# Reading a nanobody interface with a HicA family toxin

The target, a type II toxin-antitoxin HicA family toxin from Actinomycetes: MRRTELIKRIGKTAKAQGAEAIFTEGGSHTKVRLGDRQTVIPRHNEINEHTARAILKHLEGEGK

The starting nanobody, numbered sequentially rather than by an antibody scheme: QLQLVESGGGLVQAGGSMRLSCAASGFSDDYAVGWHRQAPGKQRELVAKIYKYVIFLDDSVKGRFTISRDNTKNTVYLQMNSLKVEDTAVYYCAADRYRGGRYSEYWGQGTQVTVSS

Predicted structure:
């Protein structure tokens, strides 16, 4: 998955929750916070599909 | 052409607060709007950017700076708290948009922020 596509999907998740996704740029990773959930995403342009899905699932509140 | 009107800035003591404003009559929700800063002898760096429900922050300002957007006033704000001497820079408002495969980018004139110890 392209990093830009992952960011776009995180934005849609934030919209659905009525919140803002806050991206903080660090050294080798970007921190993402949405509400009380936090994870990291790689800075490189192509993100492993399993990694991308795990990130989205975590921010969406798995087990909703 | 989008015209960006910056306000705020000036001299403030370390530990103090300041709010910068950036307004444009032509803002729409498909613009990403944010702030960059350039200290003397340094490269210009992104401080904060907001696009719809996505905020980007530089790590050096996390927990101190907050970006927000008021669509009713077509204005983006940068609230700067717990200011440090190293935050001294010229702050530029910038807006960008992709529409129909076309990239557009607009810059303000810049406003000086000086943090004294």
């Amino acid at each position: 998955m392209r990093r830009t596509e992952l960011i776009k999907r995180i934005g849609k998740t934030a919209k659905a929750q009525g919140a803002e996704a806050i991206f903080t740029e660090g050294g080798s990773h970007t921190k993402v916070r949405l509400g009380d959930r936090q994870t990291v995403i790689p800075r490189h342009n192509e993100i492993n599909e399993h990694t991308a899905r795990a990130i989205l699932k975590h921010l969406e509140g798995e087990g909703k | 052409q989008l015209q960006l009107v910056e306000s705020g800035g000036g001299l403030v003591q370390a530990g103090g607060s300041m709010r910068l404003s950036c307004a444009a009559s032509g803002f729409s929700d498909d613009y990403a709007v944010g702030w960059h800063r350039q200290a003397p002898g340094k490269q210009r760096e992104l401080v904060a950017k907001i696009y719809k429900y996505v905020i980007f922050l530089d790590d050096s300002v996390k927990g101190r700076f907050t970006i927000s957007r008021d669509n009713t006033k077509n204005t983006v704000y940068l609230q700067m708290n717990s200011l440090k001497v190293e935050d001294t820079a010229v702050y530029y408002c910038a807006a960008d948009r992709y529409r129909g495969g076309r990239y557009s980018e607009y810059w303000g004139q810049g406003t000086q922020v000086t943090v004294s110890s």

The site combines a target strand, A21 to E25, with a neighbouring helix. In the binder's CDR2, Y53, I55 and L57 form backbone hydrogen bonds with target A21, F23 and E25, as paired strands do. Binder V54 and F56 rest against target F23, while Y53 meets A14 and K15 on the target helix.

All structures and binding verdicts here come from computation, not experiment.

## Round 1

Problem: What does D29S/S104E do in CDR1 and CDR3?

Solution: Predicted affinity is about unchanged, and the starting design remains the running best. Neither position holds a steady contact with the target before or after, which probably explains why relocating a negative charge matters little.

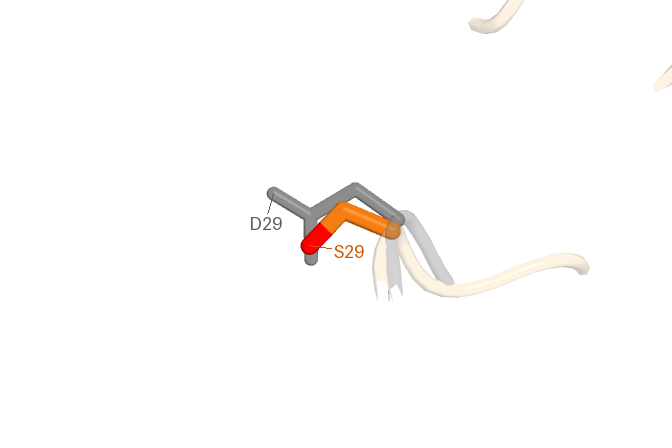
D29S, with no target residue near enough to draw; close-ups show old side chains gray, new ones orange and target residues blue. Throughout, dashed lines are the polar contacts of just the one model drawn; the text counts only contacts that most of the models share.

## Round 2

Problem: How does K52G/V54F/I55L fare in CDR2?

Solution: It scores far below the start and cannot be placed reliably on the target. Binder V54 originally touches target F23, and I55 touches target E20 and I22. Phenylalanine may crowd the site, or glycine may loosen the loop.

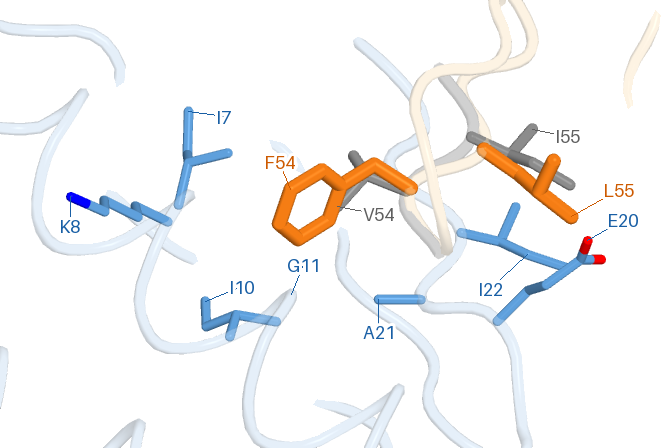
V54F/I55L overlaid on the earlier pose, near target I7, G11, E20 and I22.

## Round 3

Problem: What follows from K52D/I55P/L57F?

Solution: Predicted affinity decreases sharply, leaving no dependable binding arrangement. Binder I55 normally bonds to the backbone of target A21 and F23. Proline lacks the amide hydrogen this pairing needs, making it a plausible, though unisolated, cause.

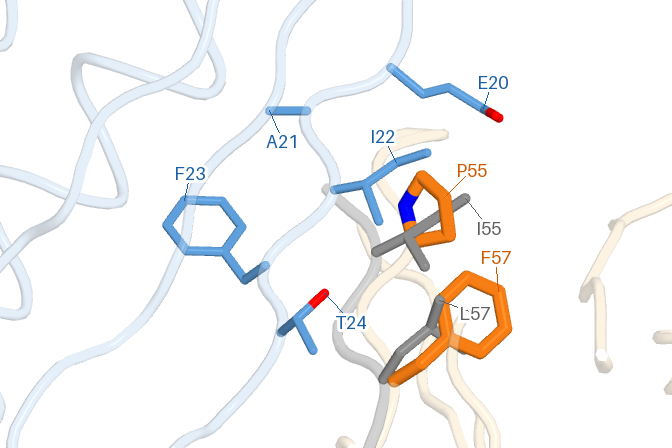
I55P/L57F overlaid on the earlier pose, along target E20 to T24.

## Round 4

Problem: What happens with the aliphatic swaps V54I/L57I?

Solution: The variant is predicted to bind better and becomes the running best. One carbon larger than valine, I54 keeps target F23 and reaches I7 and G11 on the target helix, plausibly filling hydrophobic space. Binder I57 retains its backbone bonds but shifts from target I22 to T24. Binder F56 also gains target E25, and framework K62 hydrogen-bonds to target T24. The two changes share the credit.

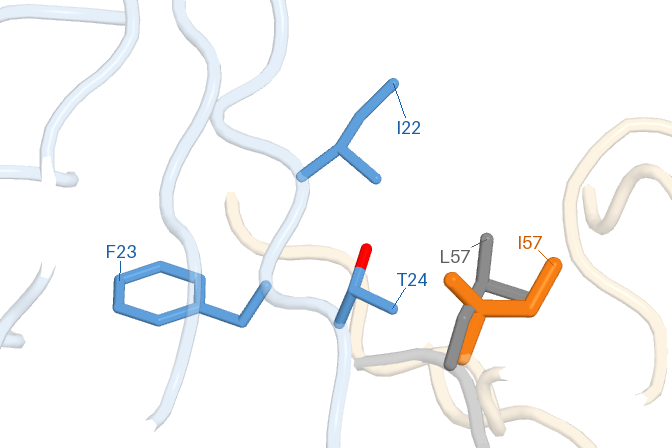
L57I beside target I22, F23 and T24.

## Round 5

Problem: How does Y53H/I54H/F56V compare?

Solution: It brings a large predicted loss, and its placement is uncertain. The replaced side chains cover the target's helix and F23. Polar histidine may suit the greasy surroundings of position 54 poorly, though all three changes could contribute.

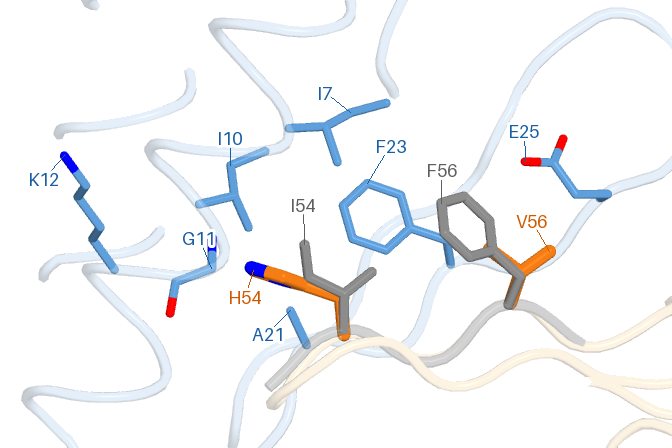
I54H/F56V overlaid on the earlier pose, near target I7, G11 and F23.

## Round 6

Problem: What is the effect of two new aromatics, I55W/D58Y?

Solution: The pair is predicted to weaken binding greatly, and no trustworthy complex emerges. Binder I55 lies against target E20 and I22, whereas D58 only grazes target E25. Tryptophan's double ring may fit badly, but the tyrosine cannot be cleared.

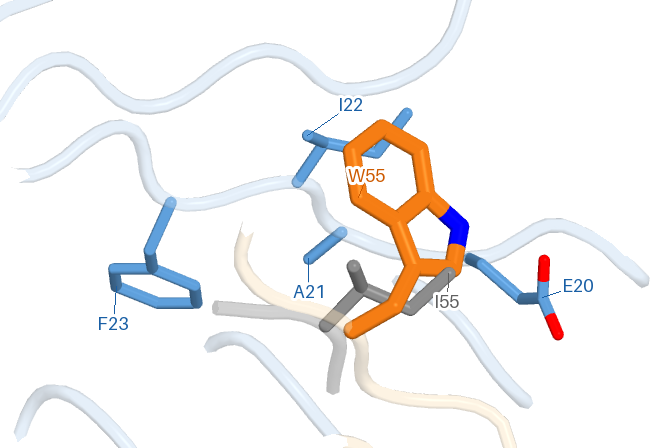
I55W overlaid on the earlier pose, along target E20 to F23.

## Round 7

Problem: Where does I55H/I57D land?

Solution: It scores far below the running best, without a settled position on the target. Both isoleucines supply backbone bonds to the target strand. Aspartate favors strands less and brings negative charge near target E25, either of which might upset the pairing.

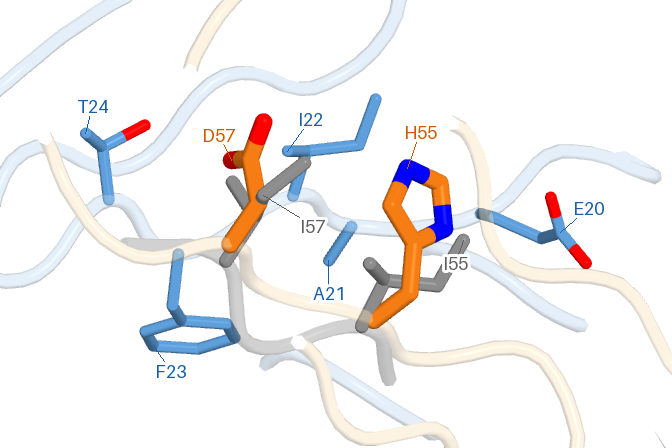
I55H/I57D overlaid on the earlier pose, along target E20 to T24.

## Round 8

Problem: How does the design respond to Y53E/I54M?

Solution: It is predicted to bind far worse, and its contacts cannot be read reliably. The ring against target A14 and K15 is gone, as is the branched side chain against target I7, G11 and F23. Flexible replacements may cover these surfaces less well.

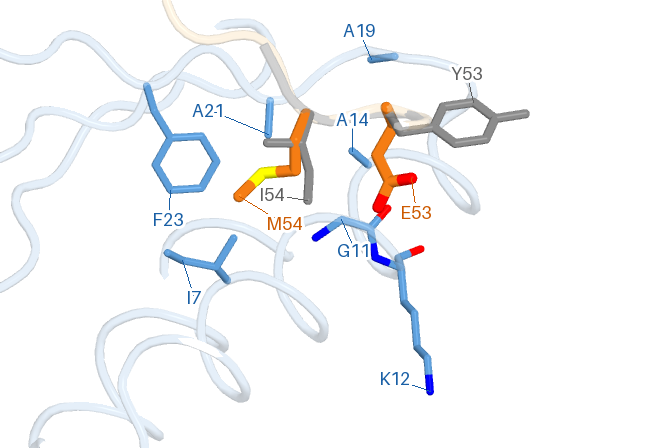
Y53E/I54M overlaid on the earlier pose, near target I7, G11, A14 and F23.

## Round 9

Problem: What comes of I54F/I57Q?

Solution: Predicted affinity decreases steeply, with no convincing docked structure. As in round 2, a ring at binder position 54 may be too bulky between the target's helix and F23, but neither round tests it alone.

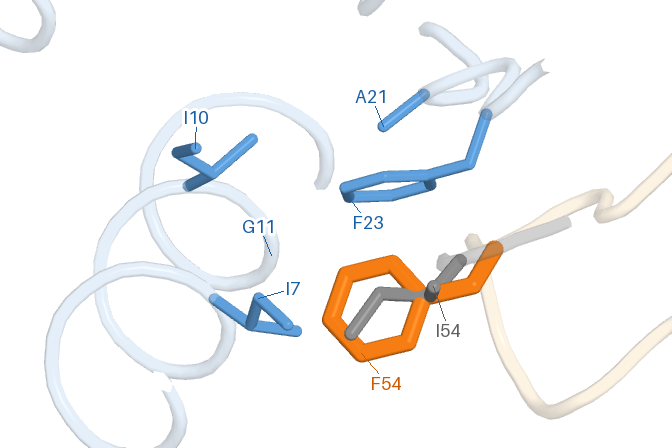
I54F among target I7, I10, G11, A21 and F23.

## Round 10

Problem: What does Y53F/G101R/E105S do across CDR2 and CDR3?

Solution: Predicted affinity increases, and all three changes carry forward. Binder F53 keeps tyrosine's contacts with target A14, K15 and A21, so the hydroxyl seems dispensable. Neither CDR3 position steadily touches the target, and binder F56 loses target E25, so the contacts do not explain the gain.

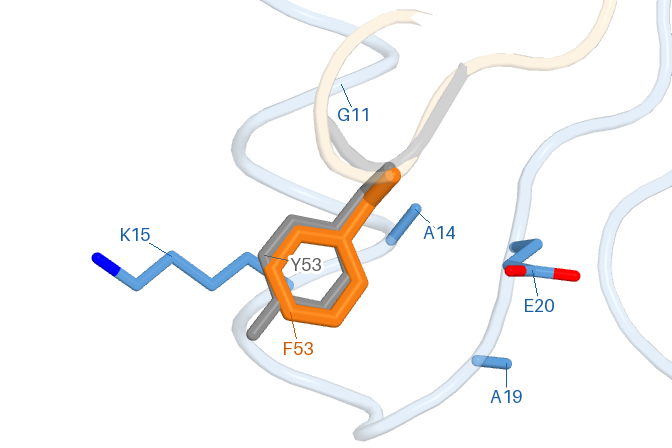
Y53F beside target G11, A14 and K15.

## Round 11

Problem: How does V33R/F56I/I57Y fare across CDR1 and CDR2?

Solution: It scores above the running best and replaces it. Binder I56 touches target E25 as well as F23, while Y57 trades target T24 for I22 and keeps its backbone bonds. This packing may outweigh the loss of binder I55's contact with target I22 and K62's hydrogen bond to target T24. Binder R33 makes no lasting contact.

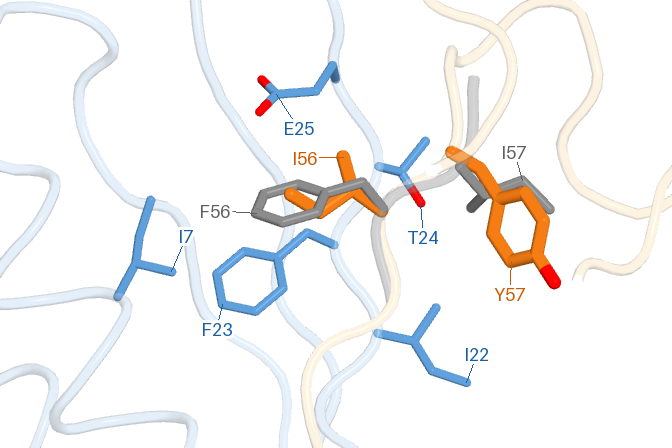
F56I/I57Y beside target I7, I22, F23 and E25.

## Round 12

Problem: What happens with I55Y/I56H?

Solution: A large predicted loss follows, with the binder's placement unresolved. In the running best, I55 meets target E20, and I56 meets target F23 and E25. Histidine may be a poor substitute for hydrophobic packing on F23, though this round alone cannot separate the changes.

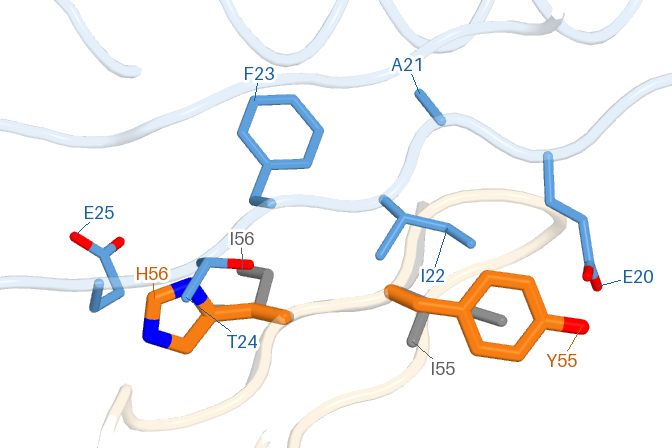
I55Y/I56H overlaid on the earlier pose, along target E20 to E25.

## Round 13

Problem: What follows from A32Y/I55Y?

Solution: The pair is predicted to strengthen binding and is kept. Binder Y55 preserves the backbone pairing, hydrogen-bonds to target E20 and regains target I22, suiting a ring with a polar tip. In CDR1, Y32 just brushes target I7 and K8. Binder Y98 now meets target T4, although R101 sits near the like-charged target R2. In hindsight, I56H is the likelier culprit in round 12.

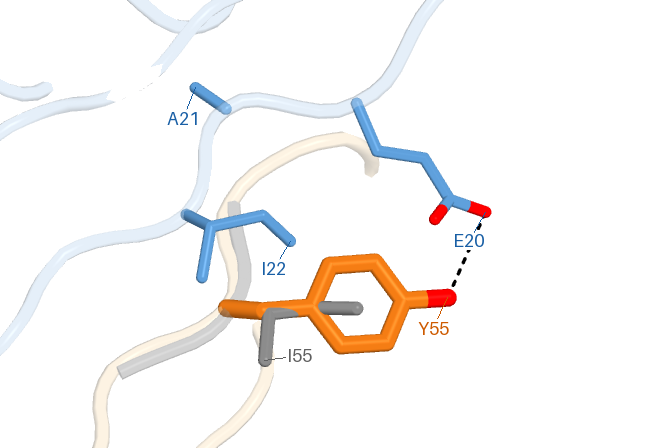
I55Y beside target E20, A21 and I22.

## Round 14

Problem: How does I56F/G100E compare?

Solution: It is predicted to bind worse. Binder F56 adds target I7 to the existing F23 and E25 contacts, while E100 in CDR3 loses glycine's faint touch on target R2. These contacts offer no clear explanation.

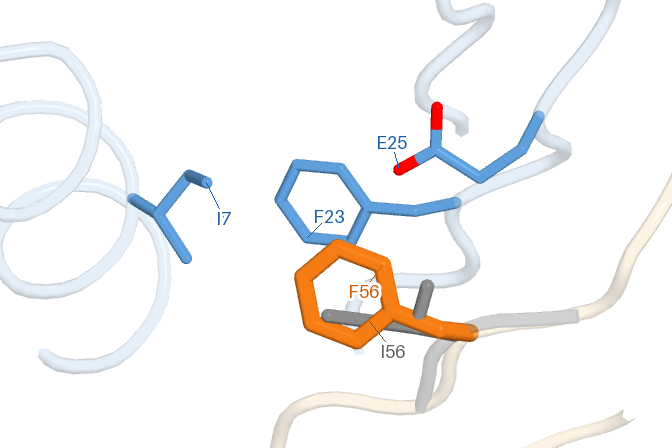
I56F beside target I7, F23 and E25.

## Round 15

Problem: What is the effect of Y51A/I54L/R101Q?

Solution: Predicted affinity decreases. Binder position 51 gives up target K8, and L54 keeps target F23 but exchanges I7 and G11 for A21. Binder Q101 sheds both the repulsion and the packing with target R2. Reduced helix coverage may be responsible, even though binder F53 picks up target G11.

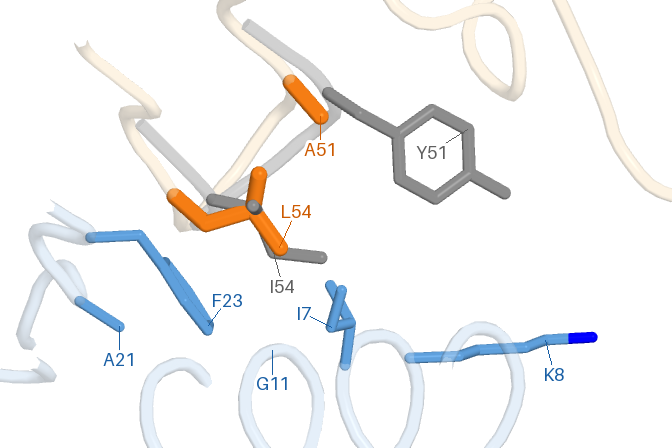
Y51A/I54L near target I7, K8, G11 and F23.

## Round 16

Problem: Where does I54V/I56F, which restores two starting residues, land?

Solution: It scores below the running best. Both positions touch target I7 and F23, but V54 loses target G11, F56 loses target E25, and binder F53 slips off target A14. The two isoleucines appear to fit this surface more closely.

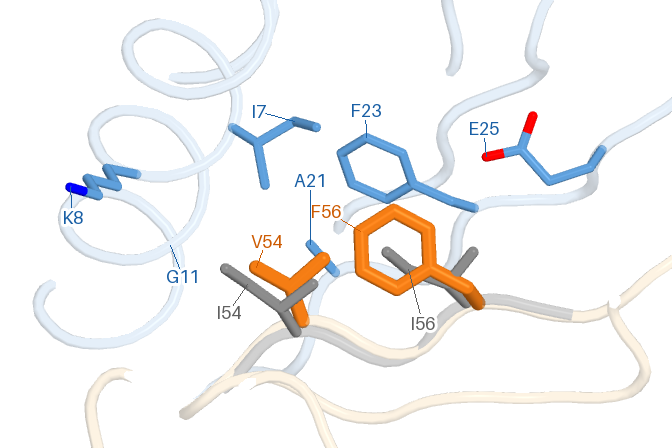
I54V/I56F near target I7, G11, F23 and E25.

## Round 17

Problem: What comes of F53H/I54V/Y57L?

Solution: Predicted binding is about level, so the running best stands. Binder H53 leaves target A14 but hydrogen-bonds to target E20 and the backbone of A19. Those bonds may offset V54 losing target G11 and L57 losing target I22.

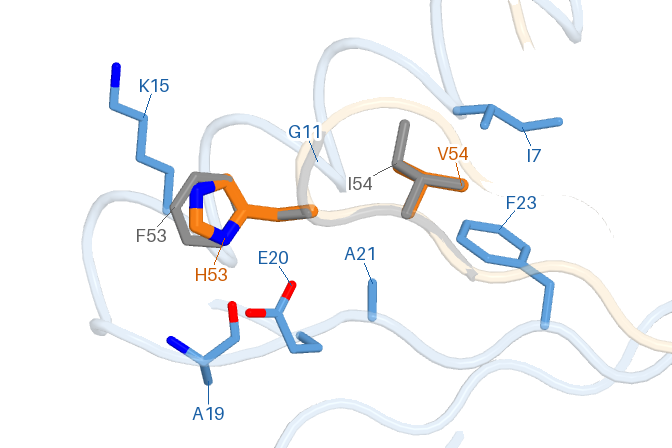
F53H/I54V near target K15, A19, E20 and F23.

## Round 18

Problem: How does the design respond to Y32N/F53V/Y55H?

Solution: It suffers a large predicted loss. Binder V53 touches target G11 instead of A14 and K15, and H55 lacks tyrosine's hydrogen bond to target E20. Binder positions 32 and 98 also lose their helix contacts. The backbone bonds at 53 and 55 survive, suggesting that pairing alone is insufficient.

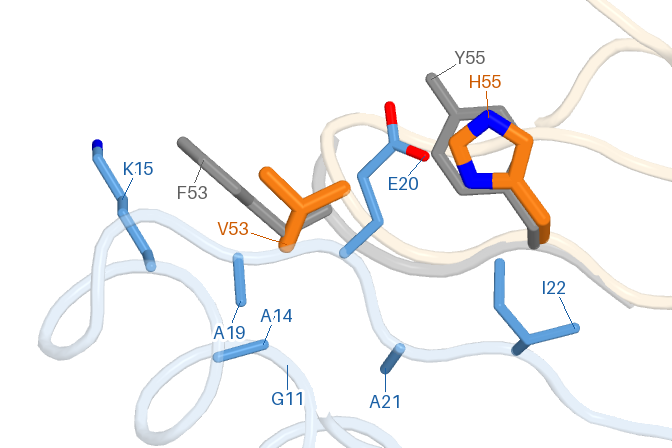
F53V/Y55H near target G11, A14, K15 and E20.

## Round 19

Problem: What does Y55H/I56K/R101V do?

Solution: It is predicted to weaken binding severely, and no reliable complex forms in the model. The changes remove the hydroxyl-bearing ring at target E20, put a charge beside target F23 and shorten the side chain touching target R2. Any of these could contribute.

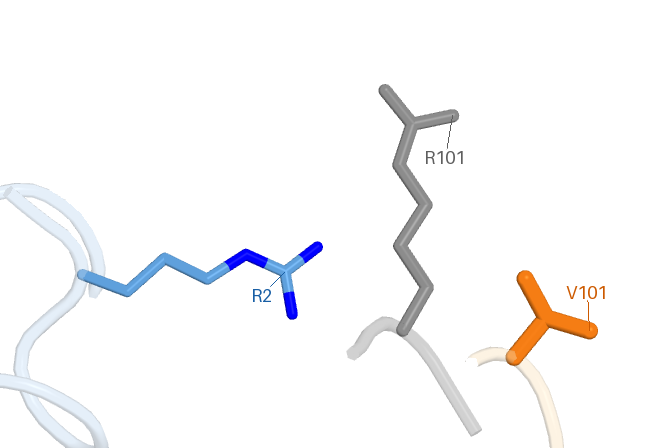
R101V overlaid on the earlier pose, near target R2.

## What the target asks of a binder

The overall best, from round 13, is predicted to bind far better than the start: QLQLVESGGGLVQAGGSMRLSCAASGFSDDYYRGWHRQAPGKQRELVAKIYKFIYIYDDSVKGRFTISRDNTKNTVYLQMNSLKVEDTAVYYCAADRYRGRRYSSYWGQGTQVTVSS

It carries A32Y/V33R/Y53F/V54I/I55Y/F56I/L57Y/G101R/E105S.

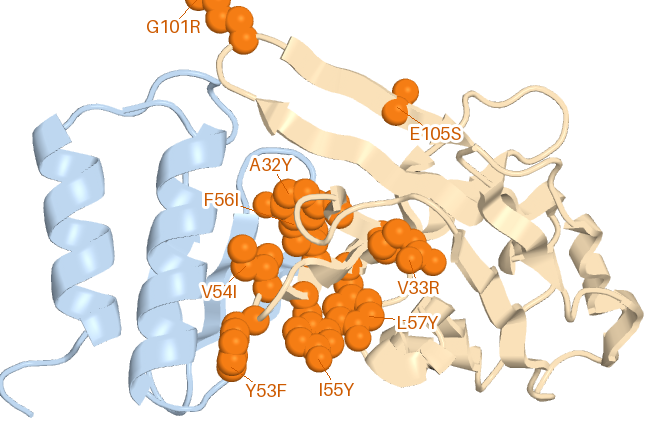
The final complex, with the target pale blue, the binder pale orange and side chains that differ from the start as orange spheres.

The predictions favor a CDR2 strand whose positions 53, 55 and 57 pair with the backbone of target A21, F23 and E25. Aromatic side chains suit all three: phenylalanine at 53 against target A14 and K15, tyrosine at 55 bonding to target E20, and tyrosine at 57 over target I22. Histidine at 53 and leucine at 57 are tolerated in one combination.

Between them, positions 54 and 56 favor branched hydrophobic side chains around target F23, with isoleucine at 54 also reaching target I7 and G11. At the margins, binder Y51 and Y98 cover target K8 and T4, and framework D59 and K62 meet target T24.

Because changes always come in groups, these preferences are inferences. The predictions argue against proline or charged residues within positions 53 to 57, rings at 54, histidine at 54 to 56, tryptophan at 55, and trimming helix contacts without replacing them.